# Nanobody interface with a Vibrio SinR family protein

Target, a SinR family protein from Vibrio (possibly one domain of it): MAVYCVSYDLNSPGQKYEKVHEVLKNFSKWYHIMDSTWLISTHYNAIQIRDMISPYLDESDKMFVSRVNEYSGWLTADEWAWLSENV

Starting nanobody (VHH): EVQLLESGGGEVQPGGSLRLSCAASGFTFSDYVMSWYRQAPGKQREWVSTIAPDGMTNWAESVKGRFTISRDNAKNTLYLQMSSLRAEDTAVYYCAKPPSSGFHPPSLSRRYWGQGTLVTVKP

Modelled complex:
């Protein structure tokens, strides 16, 4: 299991946001930390996570998936707790 | 070489069923999320369903409840079980492997495709 940060920038979002959110919520451990940024804990790697989401994206969209090894930020207590428990 | 060979297409009556298969070679099949796409005459290729290596699946709304994607990692084979078929399901169905690491965001032109298998649902 590893924690990944998934961030995206979607053009003409409409139903795209809902579909991307559905995929991200299918992971058993997730946190919607910012508007277009999620944390997930999974045994899938970054390429596999990308490919679960990519069917809902088009060429105008962006998505970035990175493994979280070292982290810092300006976050709420709940966000720090989630990171502490899962990273 | 990446190779994807679809089979199982054919003619079927409305409400009927077909099972599509895709034999994969030239890569470690069990490492990849795999998908089915389809292309109806005069339309753009559209996503149908996706399956992760360990069985997590998603599907297009148009096929929800009617199509089931599956895989056999030991046989390097991807499947699509289609039921309750409708005239609008008539299309060439394609097995797709996503691009390897180092490619830019998903694009249909950067996926690996099979030759496709034709499914015709009679009106």
């Amino acid at each position: 299991m590893a924690v990944y940060c998934v961030s995206y920038d979607l053009n003409s979002p409409g139903q795209k946001y809902e579909k991307v959110h559905e995929v991200l919520k299918n992971f058993s451990k997730w946190y919607h930390i910012m508007d277009s940024t999620w944390l997930i804990s999974t045994h899938y790697n970054a390429i596999q996570i990308r490919d679960m989401i990519s069917p809902y994206l088009d060429e105008s969209d962006k998505m970035f998936v990175s493994r979280v090894n070292e982290y810092s930020g300006w976050l709420t207590a709940d966000e720090w707790a989630w990171l502490s428990e899962n990273v | 070489e990446v190779q994807l060979l679809e089979s199982g297409g054919g003619e079927v009556q409305p409400g009927g069923s077909l099972r599509l298969s895709c034999a994969a070679s030239g890569f470690t099949f069990s490492d990849y999320v795999m998908s089915w796409y389809r292309q109806a005459p005069g339309k753009q290729r559209e996503w149908v369903s996706t399956i992760a290596p360990d069985g997590m699946t998603n599907w297009a709304e148009s096929v929800k409840g009617r199509f089931t994607i599956s895989r056999d990692n030991a046989k390097n084979t991807l499947y699509l079980q289609m039921s309750s078929l409708r005239a609008e399901d008539t299309a060439v169905y394609y097995c797709a492997k996503p691009p390897s690491s180092g490619f830019h965001p998903p694009s249909l032109s950067r996926r690996y495709w099979g030759q496709g298998t034709l499914v015709t649902v009679k009106p």

## The site

The site centres on a target helix running from Ile47 to Tyr56, with His43, Tyr44 and a second helix nearby. In the starting design, CDR1 meets target Gln48, Asp51 and Met52, CDR2 covers target Tyr44 and Met52, and CDR3 reaches from target Ile47 to Glu59. From the framework, Trp47 lies against target Pro55 and Tyr56, and Glu61 forms a salt bridge with target Lys19.

All structures here are computer models, and effects on binding are predicted from them rather than measured. Each chain is numbered sequentially, without an antibody scheme. Mutations are always in the binder, and each variant is made from and compared with the working design, the best one up to that point.

## The CDR3 loop

It would seem that p.His104Ala leaves predicted affinity for the target higher. Neither side chain holds a steady target contact, but binder Ser101 gains a backbone hydrogen bond to target Arg50, and binder Pro106 settles against target Glu59. The smaller residue may let the loop seat itself better. The mutation enters the working design.

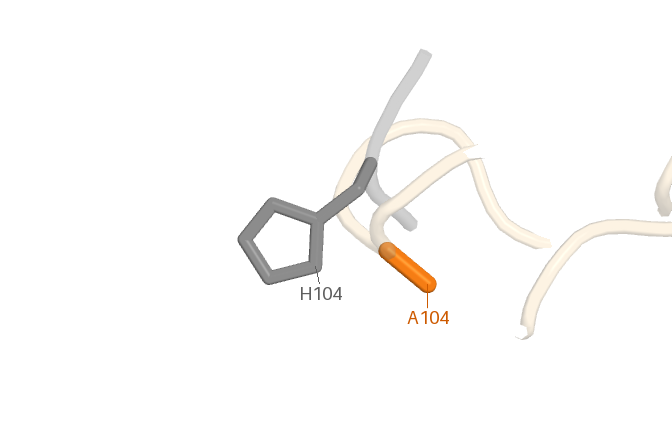
Close-up of p.His104Ala, with the old side chain gray and the new one orange; target residues, blue where shown, are too distant to appear here. The close-ups each come from a single predicted structure, whose polar contacts are dashed; a bond that most other predictions lack is treated as absent in the text.

p.Arg111Leu seems to diminish predicted affinity sharply. Binder Arg111, late in CDR3, hydrogen bonds to the backbone of target Ser54. Leucine's side chain cannot do this, but the variant has no reliably modelled complex, so the role of that bond is uncertain. Arginine stays.

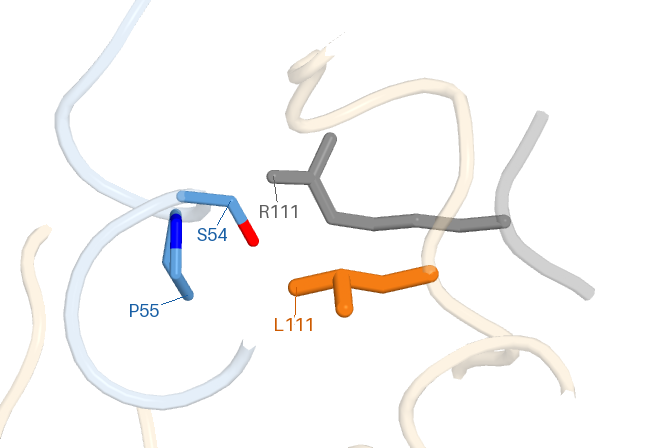
p.Arg111Leu beside target Ser54 and Pro55.

The p.Ser101Tyr variant's predicted affinity decreases. The backbone hydrogen bond to target Arg50 survives, while binder Ala52, over in CDR2, loses contact with target Met52. Accommodating the ring may shift the nanobody on the helix. Serine is kept.

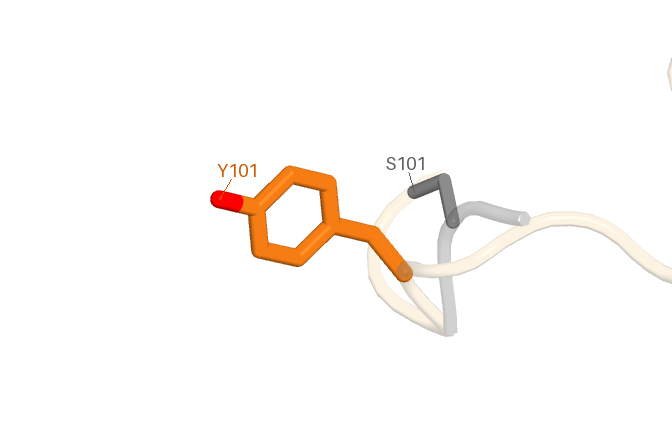
p.Ser101Tyr, with no target residue near enough to draw.

It would seem that p.Phe103Trp leaves computed affinity about where it was. Phenylalanine has no lasting target contact, and tryptophan only grazes target Arg50, so the larger ring probably buries little extra surface. It is not carried forward.

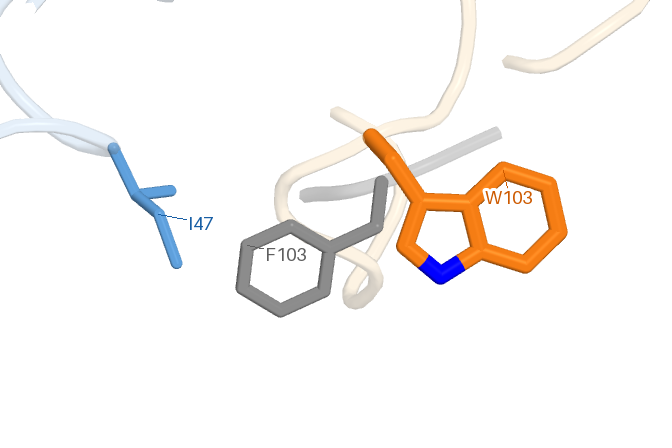
p.Phe103Trp near target Ile47.

## CDR2 and its neighbouring loops

p.Asp54Gln + p.Gly102Pro + p.Arg111Trp seems to enhance predicted affinity. In CDR2, Asp54 hydrogen bonds to and lies against target His43 and Tyr44. Glutamine still touches both, but now makes a backbone hydrogen bond to the tyrosine. In CDR3, Gly102 only skims target Ile47 and Arg50, whereas proline rests on the isoleucine and may stiffen the loop.

Binder Trp111 trades arginine's hydrogen bond for a faint contact with target Ser54, so that bond appears dispensable in this setting. Binder Thr50 also gains contact with target Met52. All three mutations join the working design, though their individual contributions cannot be separated.

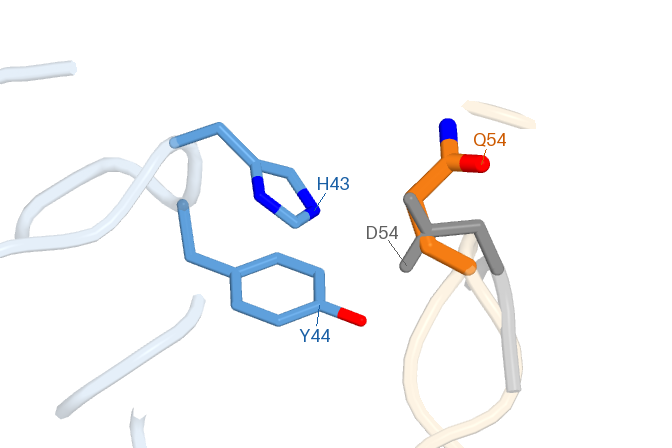
p.Asp54Gln with target His43 and Tyr44.

The p.Pro53Leu variant's modelled affinity falls steeply. This CDR2 proline fits against target Tyr44 and Gln48. Leucine replaces that packing with a backbone hydrogen bond to the tyrosine, and binder Gln54 stops packing there too. Proline's compact ring probably shapes the turn for both residues, and it is retained.

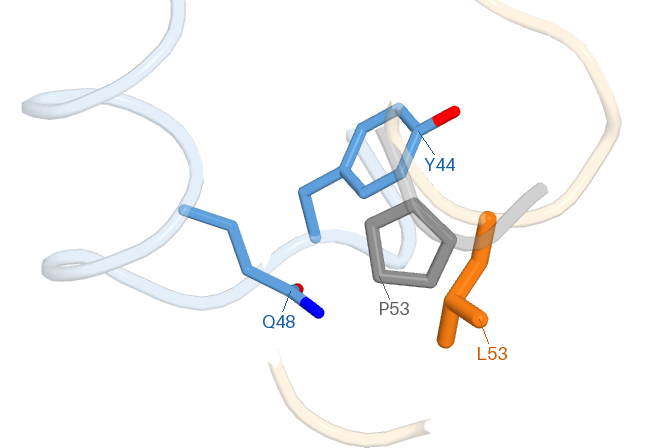
p.Pro53Leu with target Tyr44 and Gln48.

It would seem that p.Val33Trp + p.Pro53Ala + p.Asn58Phe leaves predicted affinity far lower. Beforehand, CDR1 Val33 sits against target Gln48, Asp51 and Met52, binder Pro53 meets target Tyr44 and Gln48, and CDR2 Asn58 makes only glancing contacts. The variant cannot be placed with confidence and is set aside. Crowding by the new aromatic rings is plausible, as is a loosened turn.

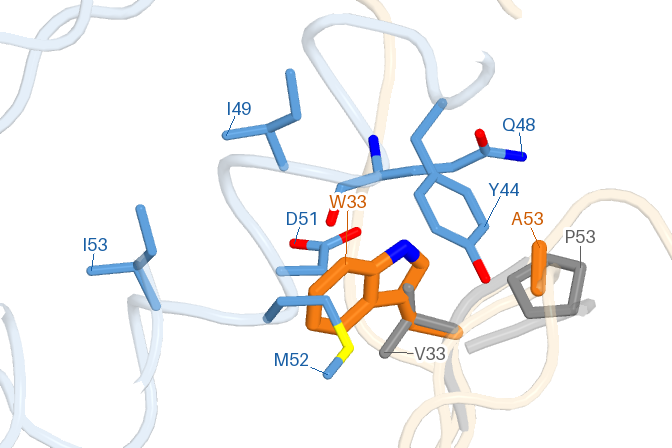
p.Val33Trp + p.Pro53Ala laid onto the working design's pose, near target Tyr44, Gln48, Asp51 and Met52.

p.Met56Ser + p.Trp59Phe + p.Ser101Gln seems to diminish expected affinity greatly. Binder Met56 spans a largely nonpolar patch of target Val23, Asn26, Phe27, Tyr44 and Met52, which serine is probably too short and polar to cover. Binder Trp59 brushes target Tyr56, and binder Ser101 makes its backbone bond to target Arg50. No dependable binding geometry emerges, and no single mutation can be blamed. None is kept.

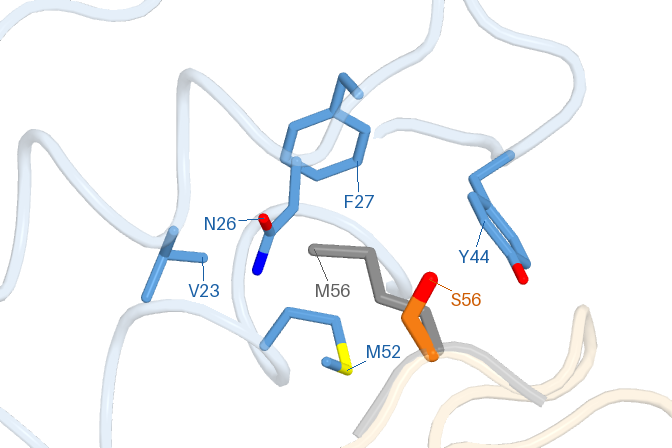
p.Met56Ser on the working design's pose, with target Val23, Asn26, Phe27, Tyr44 and Met52.

## CDR3 and CDR1 along the target helix

The p.Ser100Met + p.Phe103Val + p.Pro106Ser variant's predicted affinity decreases markedly. Binder Ser100 and Phe103 lightly touch target Ile47 and Arg50, respectively, while binder Pro106 leans on target Glu59. Together the mutations may reshape CDR3, but the modelled complex is too uncertain to show how. The working design stands.

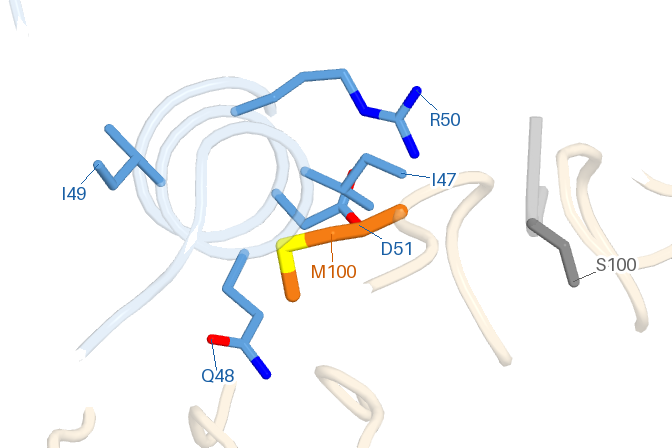
p.Ser100Met on the working design's pose, alongside target Ile47 through Asp51.

It would seem that p.Val33Gly leaves computed affinity much lower. Glycine removes the side chain that nestles among target Gln48, Asp51 and Met52, and the nanobody no longer finds a convincing position. A gap in the interface and a more flexible CDR1 could both contribute. Valine stays.

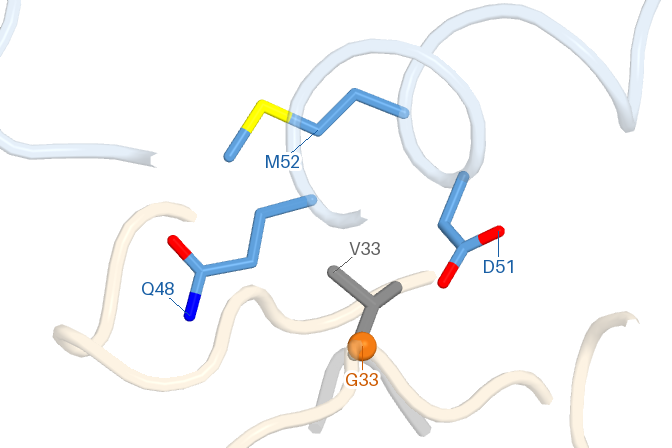
p.Val33Gly facing target Gln48, Asp51 and Met52.

p.Pro99Asn seems to leave predicted affinity essentially intact. Either residue at this CDR3 position makes the backbone hydrogen bond to target Arg50, which suggests that the side chain matters little. Binder Ser107 loses its contact with target Glu59 at no evident cost. The working design keeps proline.

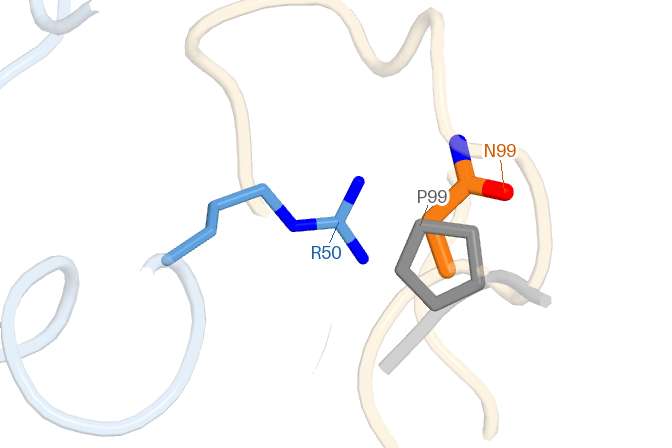
p.Pro99Asn beside target Arg50.

The p.Val33Pro variant's modelled affinity drops a long way. No trustworthy arrangement replaces valine's packing against target Gln48, Asp51 and Met52. Proline is similar in size, but it restricts the backbone and lacks an amide hydrogen, so being small and nonpolar is apparently not enough. The mutation is dropped.

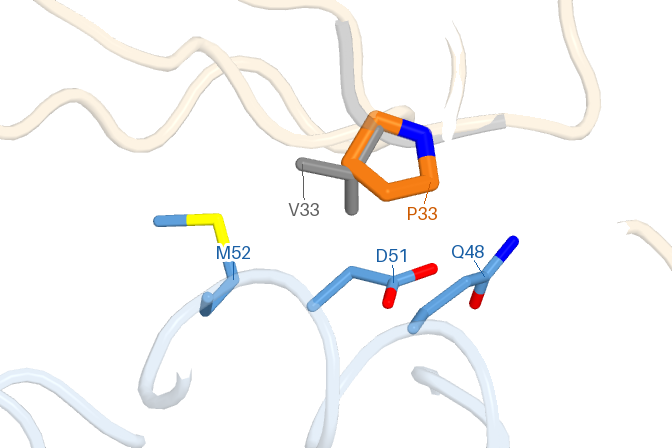
p.Val33Pro on the working design's pose, facing target Gln48, Asp51 and Met52.

## The CDR2 and CDR3 contact patches

It would seem that p.Gln54Arg leaves predicted affinity far lower. Glutamine lies against target His43 and Tyr44, with a backbone bond to the latter, while the arginine variant has no well-defined placement. Since aspartate and glutamine are both accommodated, arginine's length or positive charge may be the difficulty. Glutamine remains.

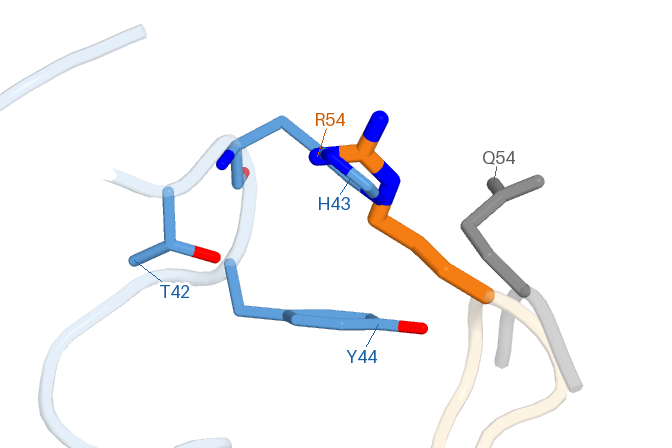
p.Gln54Arg on the working design's pose, with target Thr42, His43 and Tyr44.

p.Asn58Asp + p.Pro98Glu + p.Ala104Val seems to diminish computed affinity severely. In the working design, Asn58 skims target Val23, Asn26, Met52 and Tyr56, binder Pro98 rests on target Asp51, and binder Ala104 just reaches target Arg50. The new contacts cannot be reliably assigned. Glutamate might repel target Asp51, and aspartate would bring charge to a mostly nonpolar patch, but neither is tested alone. The set is not adopted.

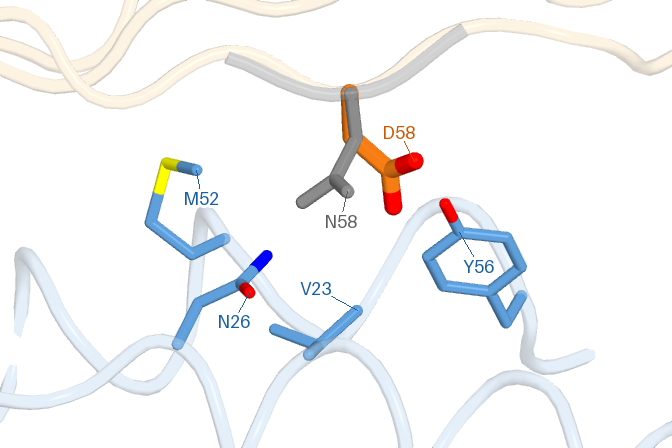
p.Asn58Asp on the working design's pose, near target Val23, Asn26, Met52 and Tyr56.

The p.Gln54Phe + p.Pro98His + p.Ser107Arg variant's expected affinity decreases greatly. Binder Gln54 meets target His43 and Tyr44, while binder Pro98 and Ser107 meet target Asp51 and Glu59, respectively. Each replacement is bulkier and could disturb a close fit, but without a credible complex the cause is unresolved. All three are left out.

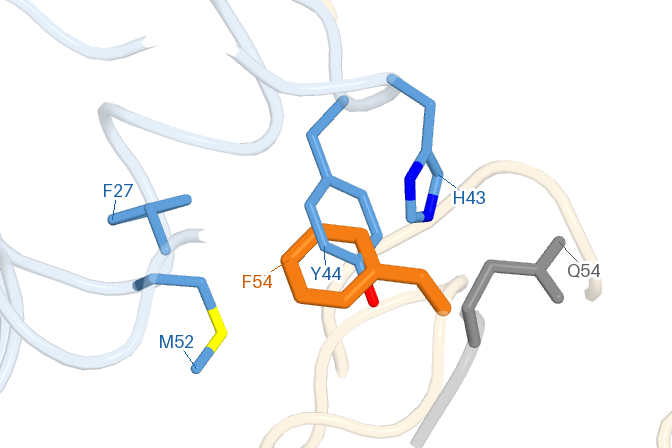
p.Gln54Phe on the working design's pose, with target Phe27, His43, Tyr44 and Met52.

It would seem that p.Pro102His leaves predicted affinity much lower. Proline presents a nonpolar ring to target Ile47, whereas with histidine the binding mode becomes uncertain. The larger, more polar residue may spoil that fit or release a useful constraint on CDR3. Proline is retained.

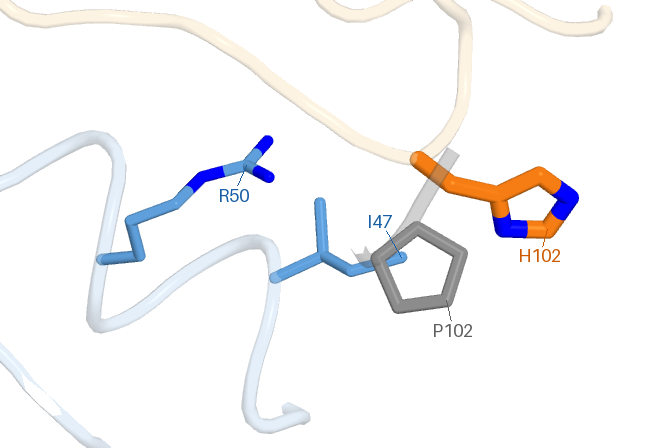
p.Pro102His near target Ile47 and Arg50.

p.Ser101Phe seems to diminish modelled affinity sharply. The backbone bond to target Arg50 persists, and binder Gln54 even gains a hydrogen bond to target His43, so the contacts do not explain the loss. Taken with the tyrosine variant, it suggests that aromatic bulk is unwelcome here. Serine stays.

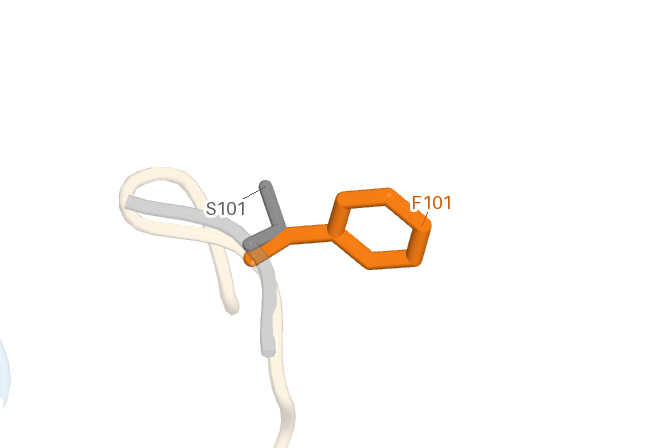
p.Ser101Phe, with no target residue within drawing distance.

The p.Asn58Ile variant's predicted affinity increases. Asparagine only brushes target Val23, Asn26, Met52 and Tyr56, whereas isoleucine packs against target Met52, Pro55 and Tyr56. A branched hydrocarbon probably suits this nonpolar surface better than an amide, extending the patch that binder Trp47 already covers. The mutation joins the working design.

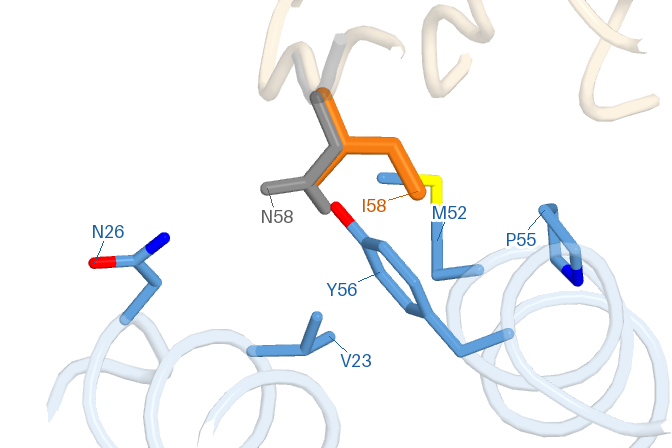
p.Asn58Ile among target Val23, Asn26, Met52, Pro55 and Tyr56.

It would seem that p.Pro99Ser leaves computed affinity roughly unchanged. The backbone bond to target Arg50 holds, although binder Ala104 no longer packs against that arginine. As with asparagine, the main chain appears to do the work. Proline stays in place.

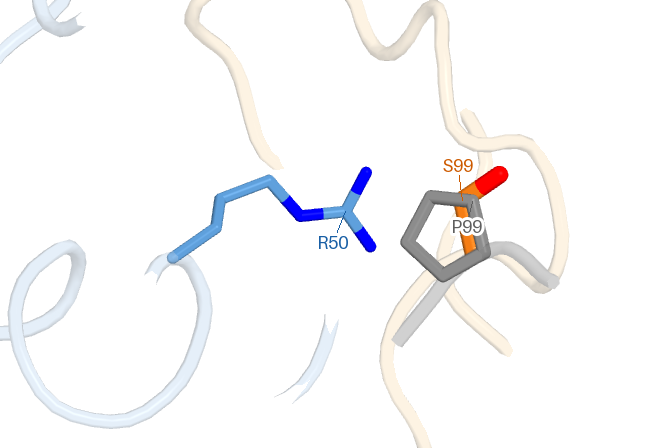
p.Pro99Ser beside target Arg50.

## The whole interface

The best design overall carries p.Asp54Gln + p.Asn58Ile + p.Gly102Pro + p.His104Ala + p.Arg111Trp. Its interface is modelled with confidence, and it is predicted to bind far better than the starting nanobody.

Final sequence: EVQLLESGGGEVQPGGSLRLSCAASGFTFSDYVMSWYRQAPGKQREWVSTIAPQGMTIWAESVKGRFTISRDNAKNTLYLQMSSLRAEDTAVYYCAKPPSSPFAPPSLSRWYWGQGTLVTVKP

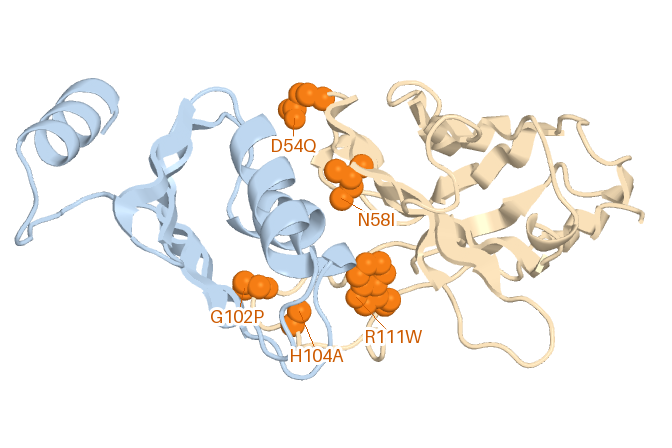
The final complex, with the target pale blue, the binder pale orange and the side chains that differ from the start as orange spheres.

The predictions favor close, mostly nonpolar packing around target Met52. On the binder, this means valine at 33, a long hydrophobic residue such as methionine at 56, and isoleucine at 58, supported by Thr50 and Ala52. Target Tyr44 is best served by binder Pro53 with a medium-sized polar neighbour such as Gln54. Framework Trp47 and Glu61 keep their packing and salt bridge, though neither is tested by mutation.

In CDR3, the predictions favor proline at 102 against target Ile47, a small residue at 104, and backbone hydrogen bonds from 99 and 101 to target Arg50. Binder position 99 accepts proline, asparagine or serine, while 101 fares best with serine.

They argue against glycine or proline at binder position 33, leucine at 53 or 111, arginine at 54, aromatic rings at 101 and histidine at 102. Shortening binder Met56 or placing an acidic side chain opposite target Asp51 also looks risky, although that evidence comes only from combined mutations.